# Editing an antibody Fv against a bacterial HIT domain

The target is a bacterial protein containing a HIT (histidine triad) domain, and the sequence used may cover just one domain.

Target sequence: MTCIFCQILARELPGEILYEDEDLGVIRDVNPEAPVHLLIIPKRHFDSMNSLDEKTAQIAAKMFLAAKKMAEAHGIQSGYKVLINNGMGAGQQVRHLHMHLMGGWERRQGRR

The site is mostly loop, with a short stretch of helix. It combines the target's N-terminal region with a basic loop farther along the chain. The binder is an antibody Fv, numbered sequentially along each chain.

Starting design: VH: EVQLQESGAELMKPGASVKISCKATGYNIADYWLEWIKQRPGHSLEWIGEINPLFGKIYYNEKVKGKVTFTADASSNTAYMQLSSLTSEDSAVYYCARFSKEGMYWGQGTTLTVSS VL: DIELTQSPATLSVTPGDSVSLSCRASQSVDDQLHWYQQKSHESPRLLIKYANKLLSGIPSRFSGSGSGTDFTLSINSVETEDFGVYFCQQRFSRVRTFGGGTKLDIK

Here is the predicted structure of the unmutated complex.
Amino acid sequence: MTCIFCQILARELPGEILYEDEDLGVIRDVNPEAPVHLLIIPKRHFDSMNSLDEKTAQIAAKMFLAAKKMAEAHGIQSGYKVLINNGMGAGQQVRHLHMHLMGGWERRQGRR
Amino acid sequence: EVQLQESGAELMKPGASVKISCKATGYNIADYWLEWIKQRPGHSLEWIGEINPLFGKIYYNEKVKGKVTFTADASSNTAYMQLSSLTSEDSAVYYCARFSKEGMYWGQGTTLTVSS
Amino acid sequence: DIELTQSPATLSVTPGDSVSLSCRASQSVDDQLHWYQQKSHESPRLLIKYANKLLSGIPSRFSGSGSGTDFTLSINSVETEDFGVYFCQQRFSRVRTFGGGTKLDIK
């Protein structure tokens, strides 16, 4: 298995696993773009959203619920972004479906 | 070469506590998860749990919560498992192990005998 | 916890026979099913990772197949060194679990 996310979740490579259930693992992004930047990753390998079908699409719902849980646990529930870069042309760097959870920026002026 | 060297066999009385060590050579224990696995005579293998010393993460099998405690000492490159309130059900061989790309590195096993 | 059921519990064969060992999971473990061999008084030895990936140094007479819930370890032309106990393990869930084992005995 050559996928780095699969290897981290399988314990073949080191990594801080912040959350893990039957379907998902959550790790920190090693190159964060926000004060809180987490990756929500299906344990099952899907190359991207293009690999989902009607039988496997339920993983998307679980990823959204995990994002909500992680946002609360990391104190960003009042404002966070979720993002899936789907495909190399959209900036997907690891060929394993994953959702970015980002937040924790200081409030902009007037939104403090 | 990665090696895991466990402490020697233990003969203990019921109610006592014991601490089993697992010294790693060939890598830094802080870099990888280390697992502990129990095998009673004539039984299958039972996953006890795992520790990642760098992040201080510990996961125990729910069945052994309260029985075992994992610690690690990076300076001696050694992990520890303490078992408390020993009973005859704790008599087993205990392995430390590390899952990797190359396979699974196992300690040689520590035989614990709890005599009643 | 994900339960793994191995069958048969014991398999008696003559060297040269070909055998198949079964492991069934109580729920899908995808391809996260691994096979170990344990000989008397030894630590377990990992033979196959991810259902069908034979580790370096393991004889080619060993092979694995399956995904999801049903998995098979096959040994083509058993040799005397192959006798021992075989365990399957799932690493899909955080709580790793092993099957009860299949003892491969000489007939």

All structures and outcomes here are computed predictions, and none comes from an experiment. At the start, the heavy chain lies along the target from A10 to I17, while the light chain meets target R11, E12, E20, K43 and R44. Each variant is built on and compared with the best design so far, called the template.

1. Heavy-chain K101P, in CDR-H3, is expected to help greatly. The lysine rests against target E12, and proline keeps that contact while also reaching L13. Its nonpolar ring suits a leucine neighbor, and its restricted backbone may hold the loop in a favorable shape. This variant becomes the template.

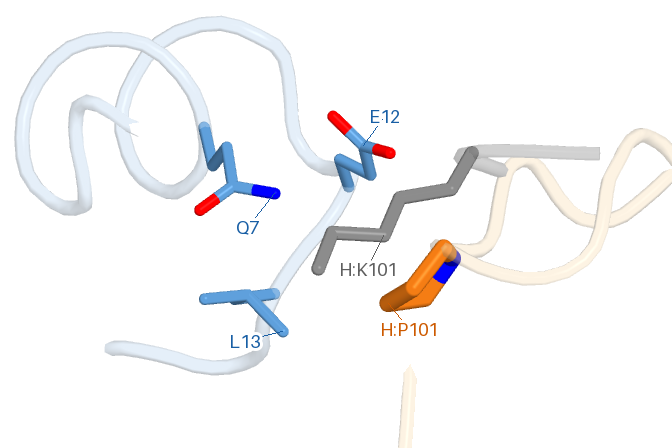
Heavy-chain K101P beside target Q7, E12 and L13, with the old side chain gray, the new one orange and target residues blue. In every panel, a dashed line is a polar contact in that particular model; some don't hold up in repeat predictions, and the text doesn't count them.

2. Together, heavy-chain F55Y/light-chain Q32K are expected to help. In CDR-H2, tyrosine lies against target G15 and E16 as phenylalanine does, but carries a polar hydroxyl. In CDR-L1, glutamine only grazes target C6 and A10, whereas the longer lysine settles against C6. Either edit could supply the gain, and both are carried into the new template.

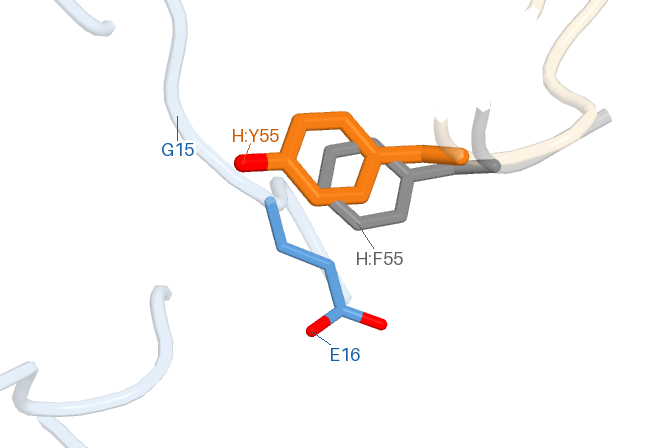
Heavy-chain F55Y with target G15 and E16.

3. Light-chain K32Y/F92L is expected to hurt badly. Position 32 leaves target C6 to lean on K43 and hydrogen bond to its backbone. In CDR-L3, leucine keeps the phenylalanine's backbone hydrogen bond and packing with target K43 but no longer reaches R44. Packing elsewhere on target R11, L13 and R44 also loosens, although heavy-chain F99 gains A10. The template stays.

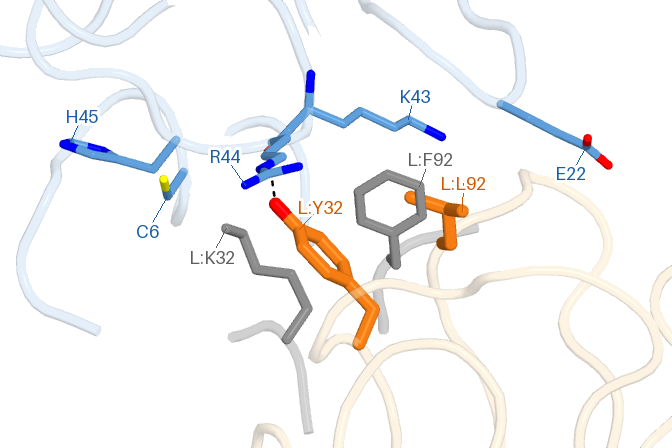
Light-chain K32Y/F92L near target C6, K43 and R44.

4. A large setback is also predicted for light-chain K32L/F92A. Leucine gives up target C6 and finds no stable partner. Alanine retains the backbone hydrogen bond to target K43 but cannot cover K43 and R44 as the ring does, and light-chain D30 loses its packing on R44 and its bond to H45. A poorer fit to this basic loop plausibly outweighs new heavy-chain contacts with target A10 and I17. Neither edit is kept.

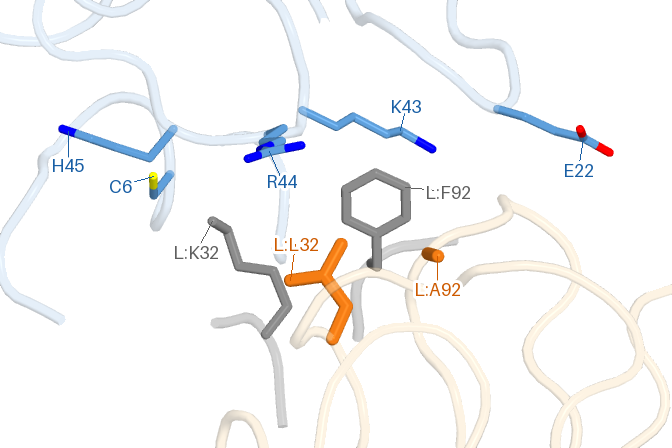
Light-chain K32L/F92A with target C6, K43, R44 and H45.

5. Heavy-chain W33D, in CDR-H1, is expected to hurt severely and is dropped. Tryptophan lies against target R11, and a broad aromatic face is a good partner for arginine. Aspartate offers an opposite charge but little surface. The variant cannot be placed reliably on the target, so its contacts are unknown and lost packing is only a likely explanation.

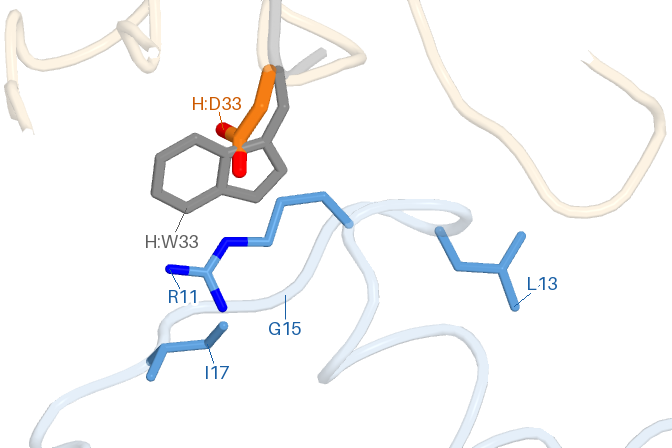
Heavy-chain W33D laid onto the template's pose, with target R11, L13, G15 and I17.

6. The pair heavy-chain F99Y/light-chain Y50N is expected to hurt a great deal. In CDR-H3, tyrosine preserves contact with target E12 and adds A10. In CDR-L2, the short asparagine only brushes E12, losing the hydrogen bond made by light-chain Y50. That loss is a reasonable suspect, though the edits are not separated, and both are discarded.

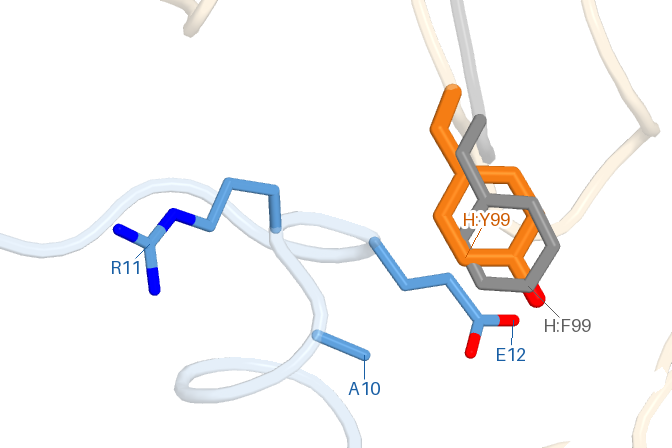
Heavy-chain F99Y alongside target A10, R11 and E12.

7. Restoring the original lysine with heavy-chain P101K is expected to hurt. Proline touches both target E12 and L13, while lysine here touches only L13. It forms no salt bridge with E12, a reminder that nearby opposite charges need not pair. Proline stays.

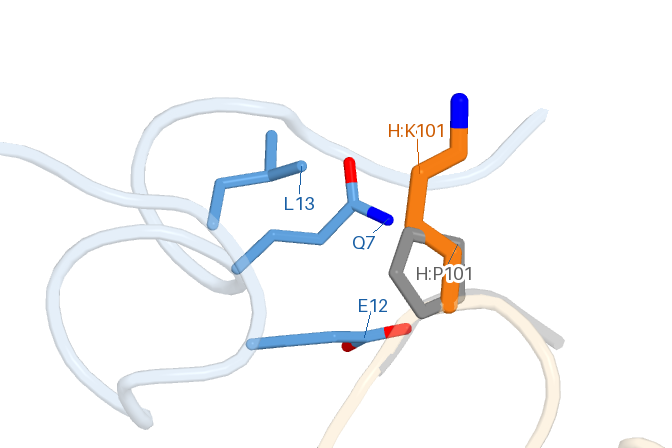
Heavy-chain P101K with target Q7, E12 and L13.

8. On its own, light-chain K32Y is expected to hurt sharply. Tyrosine maintains the contact with target C6 and adds a hydrogen bond to the K43 backbone, while light-chain Y50 gains packing on target E12. These contacts do not explain the result. Lysine is retained, and the loss in variant 3 need not have come from light-chain F92L.

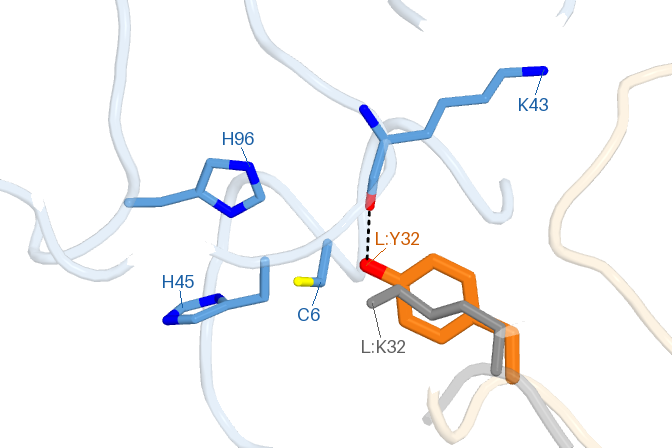
Light-chain K32Y among target C6, K43, H45 and H96.

9. Heavy-chain Y55I is expected to hurt. Tyrosine spans target G15 and E16, but isoleucine meets only E16. Glycine leaves its backbone exposed, and a flat ring may cover that surface better than a branched side chain can. The template keeps tyrosine.

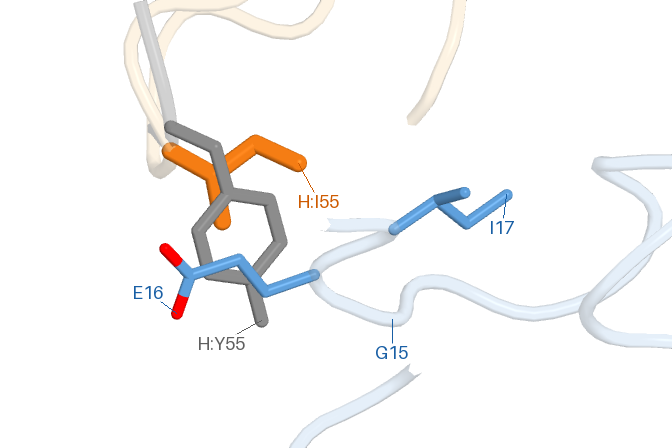
Heavy-chain Y55I next to target G15, E16 and I17.

10. Combining heavy-chain D31V/light-chain R91L is expected to hurt greatly. The CDR-H1 aspartate only skims target P14, whereas the CDR-L3 arginine hydrogen bonds to the backbone of target A10. Neither replacement holds a lasting contact. The binder also shifts, with heavy-chain F99 gaining target R11 and light-chain F92 leaving R44. Leucine's side chain cannot hydrogen bond, which may remove an anchor, but the valine could contribute too. Both edits are set aside.

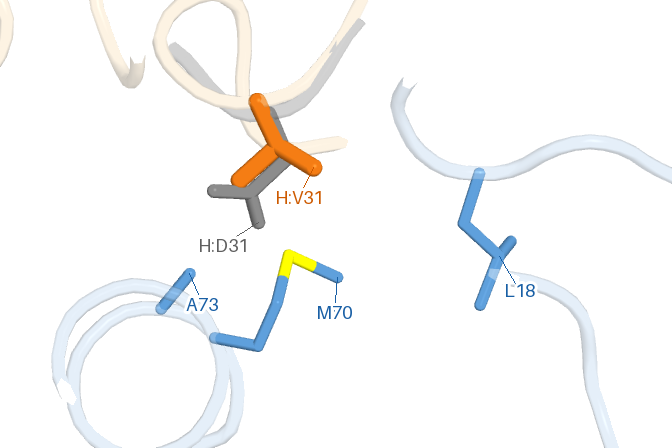
Heavy-chain D31V, with the template laid onto the new pose and target L18, M70 and A73 drawn.

11. Light-chain Y50H is expected to hurt and is not adopted. Histidine and tyrosine both hydrogen bond to target E12, so no lost contact accounts for the difference. The longer reach or larger ring of tyrosine may simply fit better.

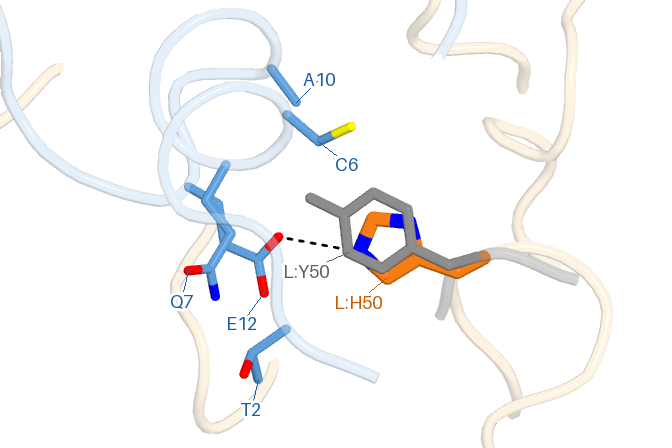
Light-chain Y50H with target C6, Q7, A10 and E12.

12. In CDR-L1, light-chain D30Q is likewise expected to hurt. Glutamine preserves the packing on target R44 and the hydrogen bond to the H45 backbone, and even adds packing on H45. Being neutral, however, it loses the salt bridge to R44. The charge pair appears to be worth more than the added surface, and aspartate remains.

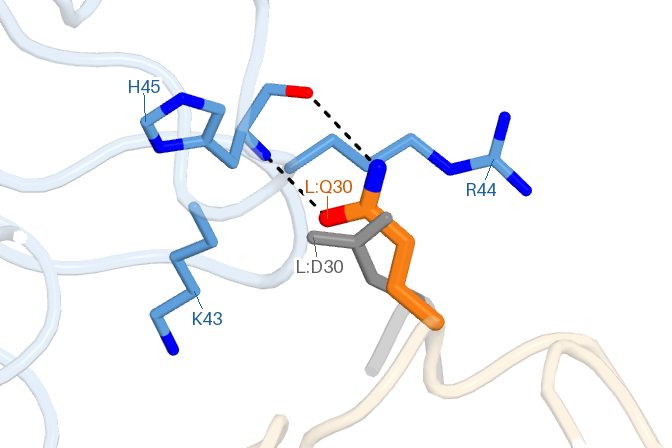
Light-chain D30Q beside target K43, R44 and H45.

13. Heavy-chain K57V/light-chain R96W is expected to hurt badly. Valine loses a faint CDR-H2 contact with target I17. In CDR-L3, tryptophan still lies against target R11 and removes a close pairing of positive charges, which looks attractive. Yet heavy-chain E50 loses its packing on R11 and comes near the like-charged target E20, while heavy-chain Y55 slips off G15. These changes may outweigh new heavy-chain packing on target I17 and R11. Neither edit can be blamed alone, and neither is kept.

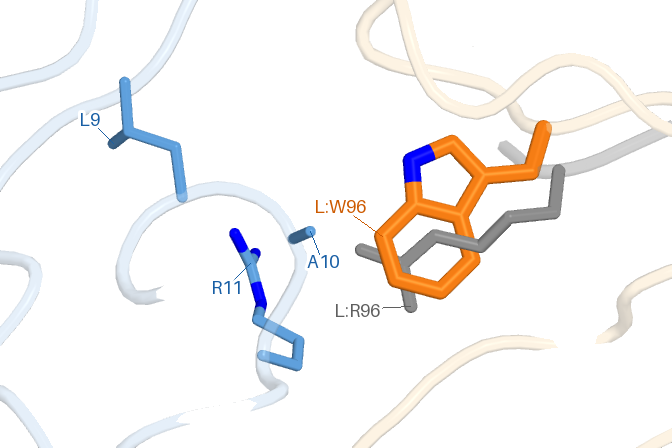
Light-chain R96W with target L9, A10 and R11.

14. The two leucines of heavy-chain F99L/light-chain K49L are expected to hurt. Position 99 still rests on target E12, but framework position 49 trades its salt bridge with E12 for a glancing touch. Losing a charged partner for that glutamate is a plausible cause, although the missing aromatic ring may also matter. The template is unchanged.

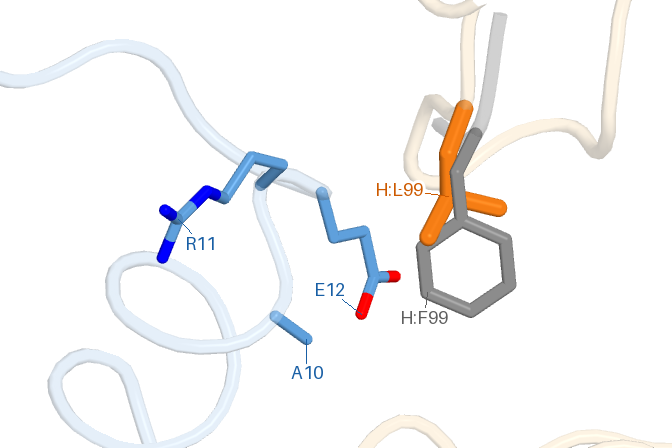
Heavy-chain F99L near target A10, R11 and E12.

15. Heavy-chain P101R is expected to hurt severely and is rejected. Arginine touches target E12 and L13 just as proline does, and light-chain Y50 gains packing on E12. Reaching those residues is evidently not enough. Proline's advantage may instead lie in its rigidity, compact size or lack of charge.

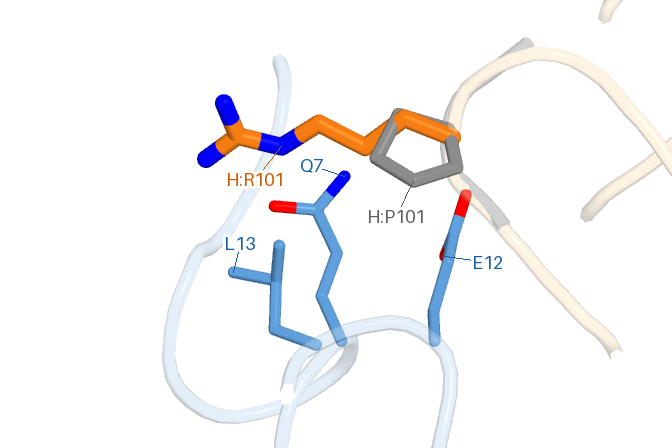
Heavy-chain P101R beside target Q7, E12 and L13.

16. Heavy-chain Y32R/Y55L is expected to make little difference. In CDR-H1, arginine takes over the tyrosine's contact with target P14. Leucine at 55 keeps target E16 and loses G15, as isoleucine does in variant 9. Either covering G15 is dispensable and leucine fits better than isoleucine, or the arginine offsets a loss. With no clear gain, the template stands.

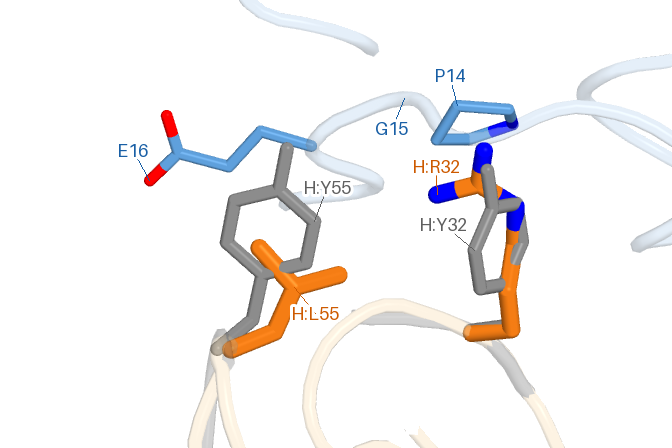
Heavy-chain Y32R/Y55L with target P14, G15 and E16.

17. Heavy-chain P101K/light-chain K53E is expected to hurt greatly. Lysine at 101 keeps both target E12 and L13 this time, and CDR-L2 position 53 touches target M1 with either charge, so the contacts offer no explanation. The setback exceeds that of P101K alone, suggesting an added cost from the charge reversal. Neither edit is carried forward.

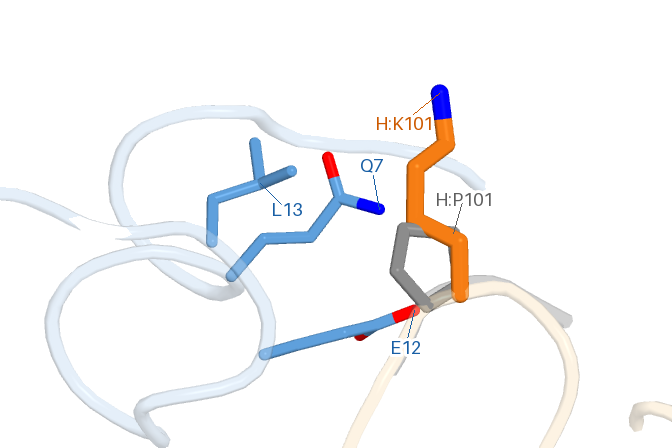
Heavy-chain P101K near target Q7, E12 and L13.

The best design overall is variant 2, which carries heavy-chain F55Y/K101P and light-chain Q32K. It is predicted to be far better than the start, and its interface is modelled with confidence.

Final design: VH: EVQLQESGAELMKPGASVKISCKATGYNIADYWLEWIKQRPGHSLEWIGEINPLYGKIYYNEKVKGKVTFTADASSNTAYMQLSSLTSEDSAVYYCARFSPEGMYWGQGTTLTVSS VL: DIELTQSPATLSVTPGDSVSLSCRASQSVDDKLHWYQQKSHESPRLLIKYANKLLSGIPSRFSGSGSGTDFTLSINSVETEDFGVYFCQQRFSRVRTFGGGTKLDIK

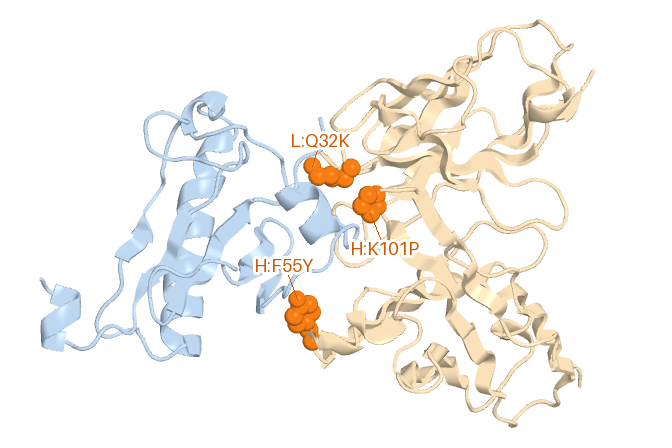
The final complex, with the target pale blue, the binder pale orange and side chains that differ from the start as orange spheres.

Against this target, the predictions favor proline at heavy-chain 101, beside target E12 and L13, over lysine or arginine. Target E12 appears to want polar partners with enough reach: light-chain K49 supplies a salt bridge and Y50 a hydrogen bond, with heavy-chain F99 packed alongside. Target R11 is met by the aromatic heavy-chain W33, the acidic heavy-chain E50 and, despite its like charge, light-chain R96. Tyrosine at heavy-chain 55 suits target G15 and E16, though leucine is tolerated together with heavy-chain Y32R.

At the target's K43 to H45 loop, the favored design has a negative charge at light-chain 30 and a phenylalanine ring at 92, although the ring is never tested alone. Light-chain lysines 32 and 53 rest on target C6 and M1, light-chain R91 hydrogen bonds to the target's A10 backbone, and light-chain R94 pairs with target E20.

The predictions argue against aspartate at heavy-chain 33, isoleucine at heavy-chain 55, tyrosine at light-chain 32 and shorter side chains at light-chain 50. They also discourage giving up a salt bridge or hydrogen bond for extra packing, since several variants add contacts and are still expected to hurt.